Designing a minibinder against LolB

An arginine stands out from a strand of LolB, offering a binder both a charged tip and a long hydrocarbon stem. This outer-membrane lipoprotein from Chitinibacteraceae is our target, and we approach it with a helical minibinder of 90 residues. All structures here are computed, so every effect on binding is a prediction rather than a measurement.

The target sequence: MMKTALRTLALAGVTAAVLTGCATPPAPPRSAGELVATGRVAVKLPSENNLANFTWRDDGKQAQLDLSSPLGNTVAELTFDGREAHLRDQAGKETVAATPDDLLKDRTGWELPVGGLRYWIQGKPDPASPAAVRDTEQGRHIEQAGWEIDTSGHVDAGAFGKLPKRIEATRATVTVTIVVTDWQWQ

The starting binder: SPELNLSGDELIENQEKVQKLVPKIQKLFIQMYDKLKKLDSKDPLTKKHMEMFDEHLDKFEELMKGPQDPKAYEKFKKDLKKLHKKVMAQ

Predicted complex (target, then binder):
Amino acid sequence: MMKTALRTLALAGVTAAVLTGCATPPAPPRSAGELVATGRVAVKLPSENNLANFTWRDDGKQAQLDLSSPLGNTVAELTFDGREAHLRDQAGKETVAATPDDLLKDRTGWELPVGGLRYWIQGKPDPASPAAVRDTEQGRHIEQAGWEIDTSGHVDAGAFGKLPKRIEATRATVTVTIVVTDWQWQ
Amino acid sequence: SPELNLSGDELIENQEKVQKLVPKIQKLFIQMYDKLKKLDSKDPLTKKHMEMFDEHLDKFEELMKGPQDPKAYEKFKKDLKKLHKKVMAQ
């Protein structure tokens, strides 16, 4: 019986996918002024947890979030400019909506505050609504739109100031933890 | 279940540990496959080891679909090493 040969062919394919699906490698900026973060994100809910590798890009006009599963499969590719959001899902289907948070949740089930995280990942409040901001011993605390955000592990990023390596955002029973492995800028 | 009690940091750390273990497990499978394909497929011991190989591969595939638990992957690697030793001694 040739089960072993068939299984080994599948294992070879799994090996390649799993090795390439490890932690997101550092990604260079595509242009001057683009800020890039790579790392991992966990979303904790009462009934489940979501875990992904991410690449986050922001050039001041448009942000792009690429999420992939721990096994390396694309979860979503999301682009957002503050006026509309575009999402390409795992099946390659493209959808458009006004808000990135709803689009991501509707297409993937992820409860991730992408609109706010565009700013909070840098230790800044979202300019779209009022915020309370205070410095802490570990970094910064932001209260905005019902979220409590704590940043820590900051690194010097030149003209971008100090950028956090860890961001935790909590609202009701949702906890989002972001660990940035690498910040890149020009 | 038990993963729901882990913090976000613990979930991320566990993913990192598992990502390091997977290539080591895959290497054991590849080594056993290379050995087994050179042996006489009609030999009863070779047939037994091929069946055990397939059973362990099924378990690994199921493990990868589940929670990213480093302890479960370490236990699986330890069990797989027992089969690996037998196959490579053949």

That arginine is the target's Arg40. The binder's first helix crosses it and the neighbouring strands, while the opening loop makes backbone hydrogen bonds to the target's Lys44 and Asn49. Both binder helices also meet the target's N-terminal helix. Each design is compared with the parent, the best sequence so far.

What happens if we change the binder's glutamine 15 to methionine?

Prediction: This design is a far better predicted binder and becomes the parent. In the first helix, Gln15 lies against the target's Leu51 and Pro70 and hydrogen-bonds to Asn53. Methionine gives up that bond and settles among Arg40, Ala52, Asn53 and Pro70, while binder residues farther along gain contacts with the target's N-terminal region. A flexible, nonpolar chain probably suits this partly greasy hollow better than an amide, which is costly to take out of water.

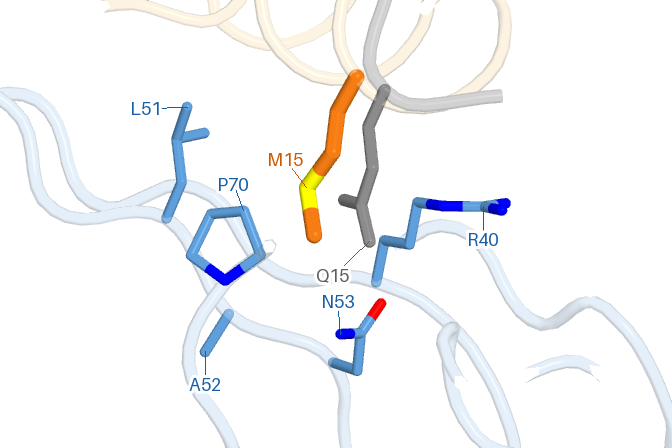
Glutamine 15 to methionine, with the old side chain gray, the new one orange and the target's Arg40, Leu51, Ala52, Asn53 and Pro70 blue. These views use one predicted model apiece and draw its polar contacts as dashes; the text counts only contacts that most of the models share.

What about reversing a charge in the second helix, glutamate 51 to lysine?

Prediction: The design is about as good a predicted binder as the parent, which stays. Neither side chain keeps steady contact with the target, so the charge apparently has nothing to act on.

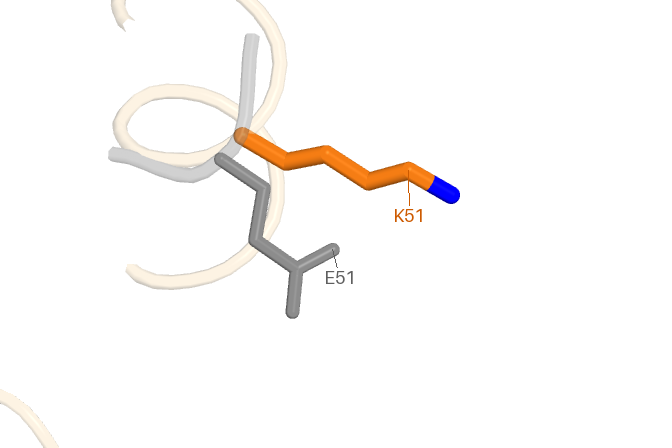
Glutamate 51 to lysine, with no target residue near enough to draw.

And asparagine 5 to histidine, in the binder's opening loop?

Prediction: We get a comparable predicted binder and leave the edit behind. Neither residue engages the target steadily. Elsewhere, the binder's Asp54 loses touch with the target's Thr4, at no evident cost.

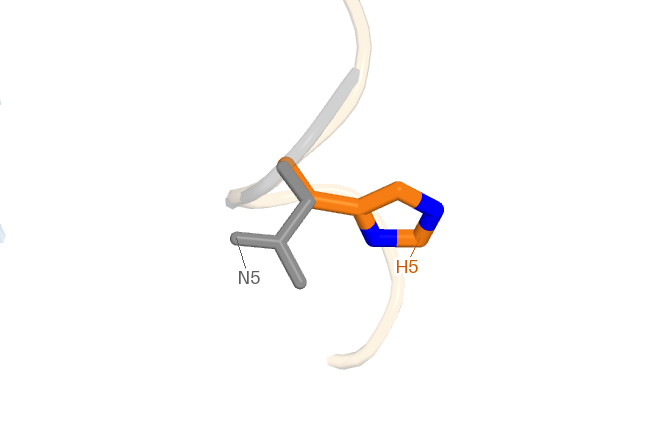
Asparagine 5 to histidine, with no target residue in drawing range.

How does glutamine 68 to methionine fare, in the loop after the second helix?

Prediction: It is a better predicted binder, and the parent now carries both Met15 and Met68. Gln68 touches only the target's Pro70, whereas methionine also reaches Leu51 and Leu71. All are nonpolar, so the gain plausibly comes from covering an oily patch with a matching side chain.

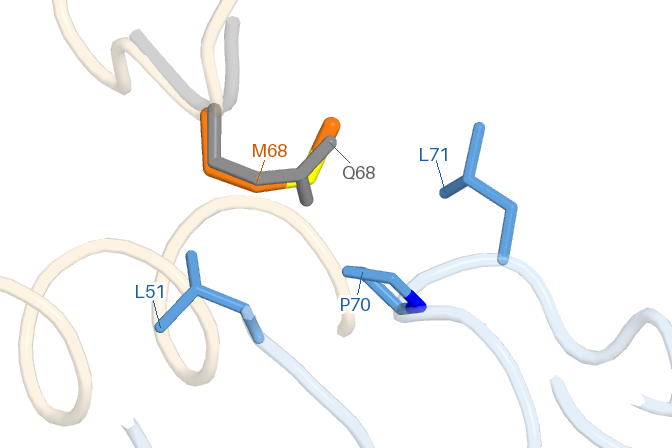
Glutamine 68 to methionine, beside the target's Leu51, Pro70 and Leu71.

What follows from methionine 64 to lysine, nearby in the second helix?

Prediction: The result is an equivalent predicted binder, so Met64 remains. Both residues rest against the target's Leu71, and lysine's hydrocarbon stem may stand in for methionine. The binder's Met50 also picks up a contact with the target's Met2.

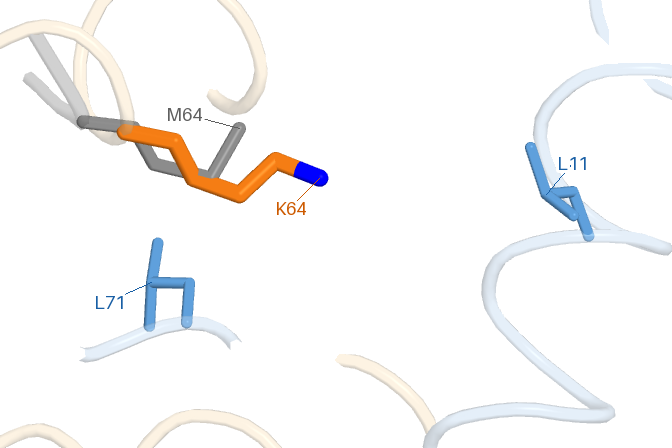
Methionine 64 to lysine, with the target's Leu11 and Leu71.

Suppose we shorten a side chain in the same helix, methionine 50 to alanine?

Prediction: This is neither a better nor a poorer predicted binder, and the parent stands. Met50 touches the target's Met1; alanine meets Met2 instead, as do the binder's Tyr33 and Leu36. The binder's Gln19 also gains the target's Cys22. The tip of the target chain may be too mobile for its contacts to count for much.

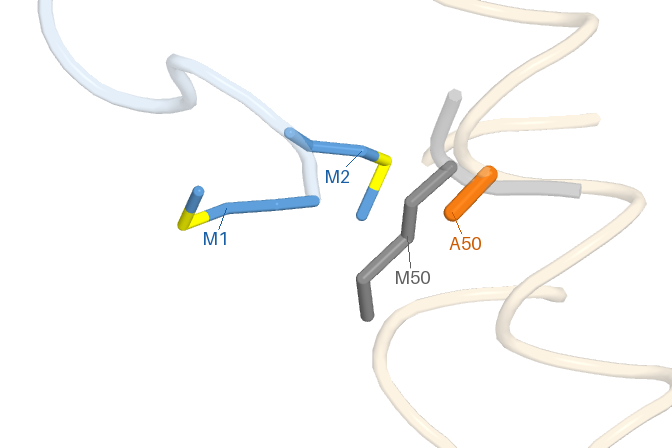
Methionine 50 to alanine, near the target's Met1 and Met2.

What does asparagine 5 to histidine do now that the parent carries Met68?

Prediction: Again we have a similar predicted binder, and Asn5 stays. Position 5 still finds no steady partner. The binder's Met68 slips off the target's Leu51, a distant shift that the local contacts do not explain.

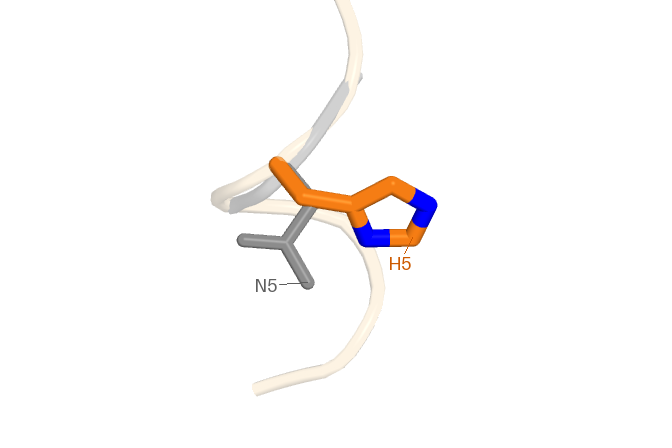
Asparagine 5 to histidine, with no target residue close enough to show.

How about methionine 50 to lysine?

Prediction: As a predicted binder it is level with the parent, and the edit is dropped. The contact with the target's Met1 disappears and nothing steady replaces it. Since methionine, alanine and lysine all fare alike, position 50 seems to contribute little.

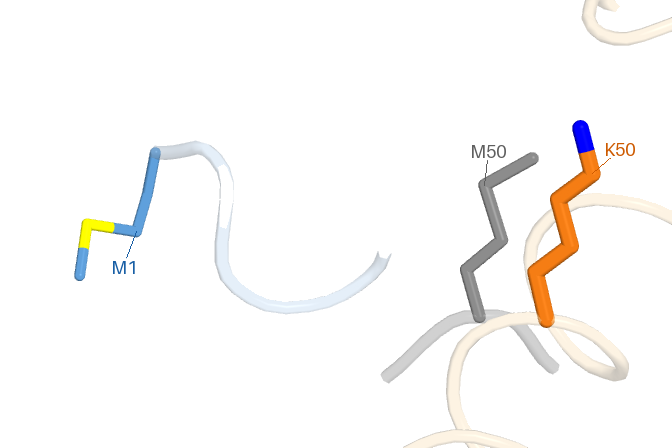
Methionine 50 to lysine, with the target's Met1.

What if the second helix takes an aromatic ring, leucine 57 to tyrosine?

Prediction: The design is much the same as a predicted binder, so we keep leucine. Both side chains lie against the target's Arg7 and Leu11, and the ring finds no new partner. Elsewhere, the binder's Gln19 gains the target's Cys22 while Met68 loses Leu51.

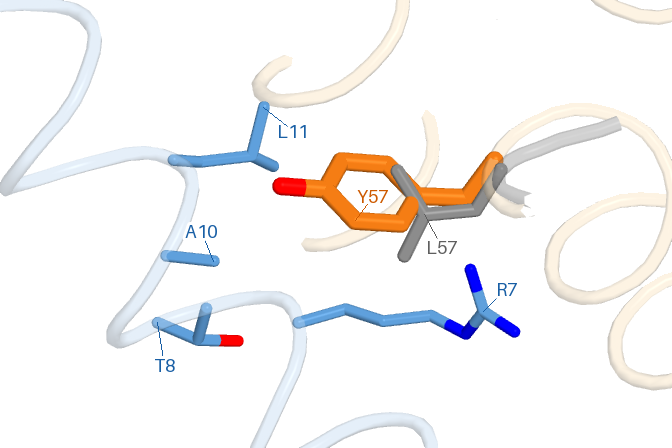
Leucine 57 to tyrosine, beside the target's Arg7, Thr8, Ala10 and Leu11.

And if the first helix gives up a ring, phenylalanine 29 to methionine?

Prediction: It is an equally good predicted binder, and the parent is unchanged. Phe29 sits against the target's Leu11, which methionine only grazes. That contact appears dispensable, perhaps because the binder's Leu57 also covers Leu11.

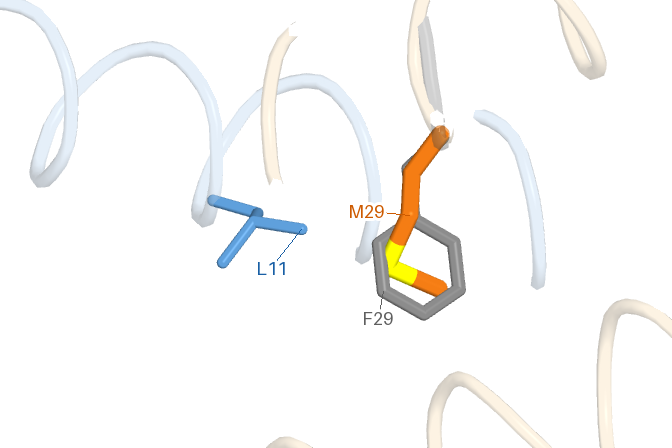
Phenylalanine 29 to methionine, next to the target's Leu11.

Where does glutamine 19 to threonine, also in the first helix, take us?

Prediction: This design is a far poorer predicted binder, and Gln19 is retained. In the parent, its amide hydrogen-bonds to the target's Arg40 and Asn53 and to the backbone of Pro70, tying strands and loop to the binder. Threonine makes none of these bonds and merely touches Cys22. It is polar too, but probably too short to span the gap, and its branched shape is less comfortable in a helix.

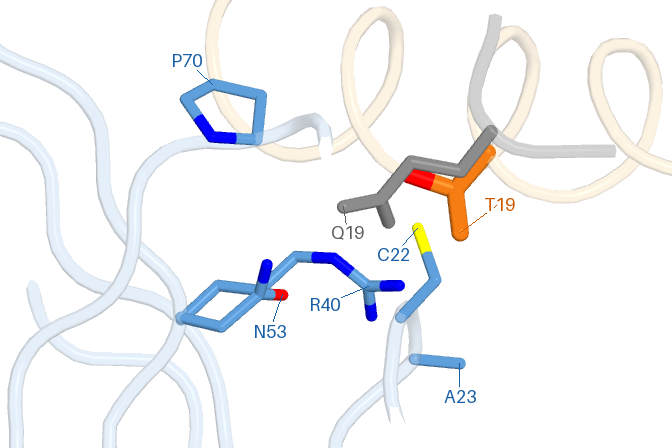
Glutamine 19 to threonine, with the target's Cys22, Ala23, Arg40, Asn53 and Pro70.

What comes of proline 23 to leucine, one turn along?

Prediction: We obtain a comparable predicted binder and stay with proline. Pro23 has no steady partner in the parent, while leucine meets the target's Thr15, Val18 and Leu19. The binder's Gln19 gains Val18, and Met68 loses Leu51. The added nonpolar contact brings no clear benefit, and the contacts alone do not say why.

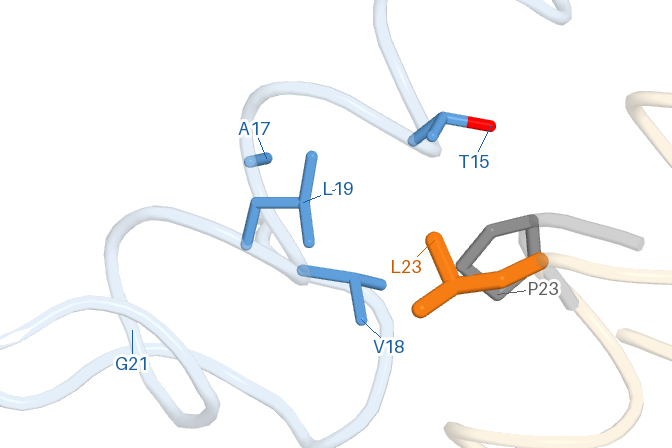
Proline 23 to leucine, near the target's Thr15, Val18 and Leu19.

How does aspartate 9 to threonine behave, early in the first helix?

Prediction: The design is no better or poorer a predicted binder, so Asp9 remains. Its salt bridge with the target's Arg166 becomes a hydrogen bond, and the binder's Leu11 loses contact with Ala42. A neutral polar partner seems enough for this arginine.

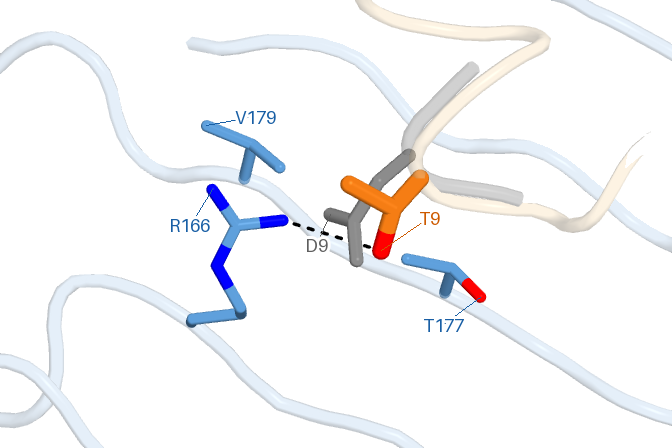
Aspartate 9 to threonine, with the target's Arg166, Thr177 and Val179.

What about phenylalanine 53 to tryptophan, in the second helix?

Prediction: This predicted binder is on a par with the parent, and the edit is not kept. Phe53 touches the target's Thr4, and the larger ring extends to Thr8 and Leu11. Once more, covering more of the N-terminal helix appears to earn little.

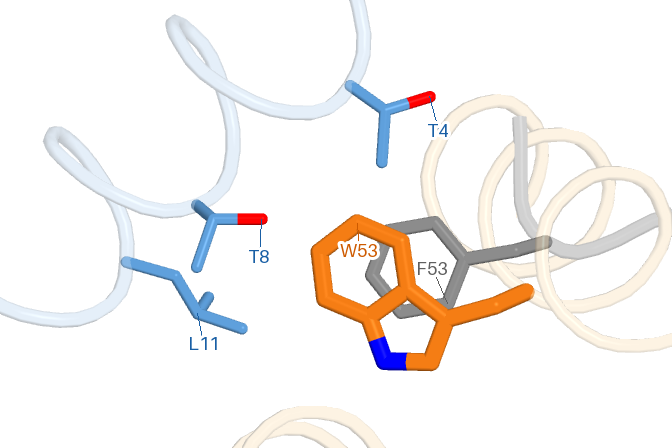
Phenylalanine 53 to tryptophan, beside the target's Thr4, Thr8 and Leu11.

And leucine 36 to valine, late in the first helix?

Prediction: It is a similar predicted binder, and Leu36 stays. Neither side chain holds a steady contact with the target, so trimming it presumably leaves the interface alone.

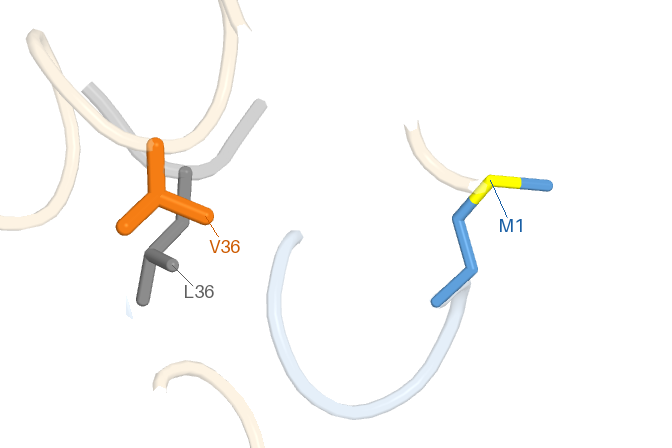
Leucine 36 to valine, with the target's Met1.

The best design overall carries glutamine 15 to methionine and glutamine 68 to methionine. It is a far better predicted binder than the start, with a confidently modelled interface.

Its sequence: SPELNLSGDELIENMEKVQKLVPKIQKLFIQMYDKLKKLDSKDPLTKKHMEMFDEHLDKFEELMKGPMDPKAYEKFKKDLKKLHKKVMAQ

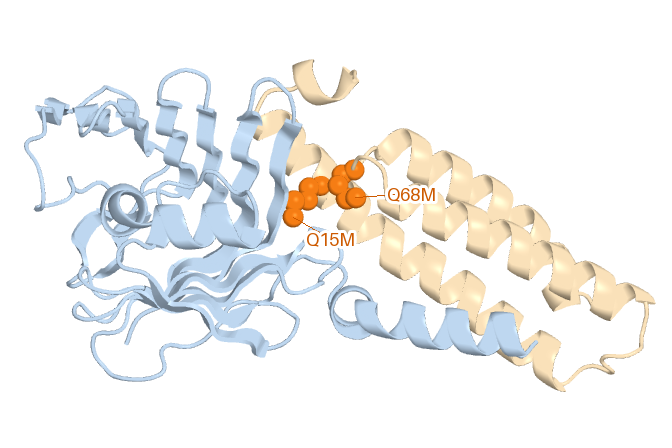
The whole final complex, with the target pale blue, the binder pale orange and the side chains that differ from the start as orange spheres.

So what does this target want? The predictions favor concentrating on the patch around its Arg40, Leu51, Asn53, Pro70 and Leu71. There the binder does best with flexible nonpolar side chains at positions 15 and 68, and with a long hydrogen-bonding glutamine at 19. Around that core, the binder's Leu11 and Ile12 cover the strands and its opening loop makes backbone hydrogen bonds, though no edit tests these contacts.

The predictions argue against shortening Gln19 to threonine, and against leaving glutamine at 15 or 68, where methionine fits. They give little reward for extra bulk along the target's N-terminal helix, or for edits at positions that do not reach the target.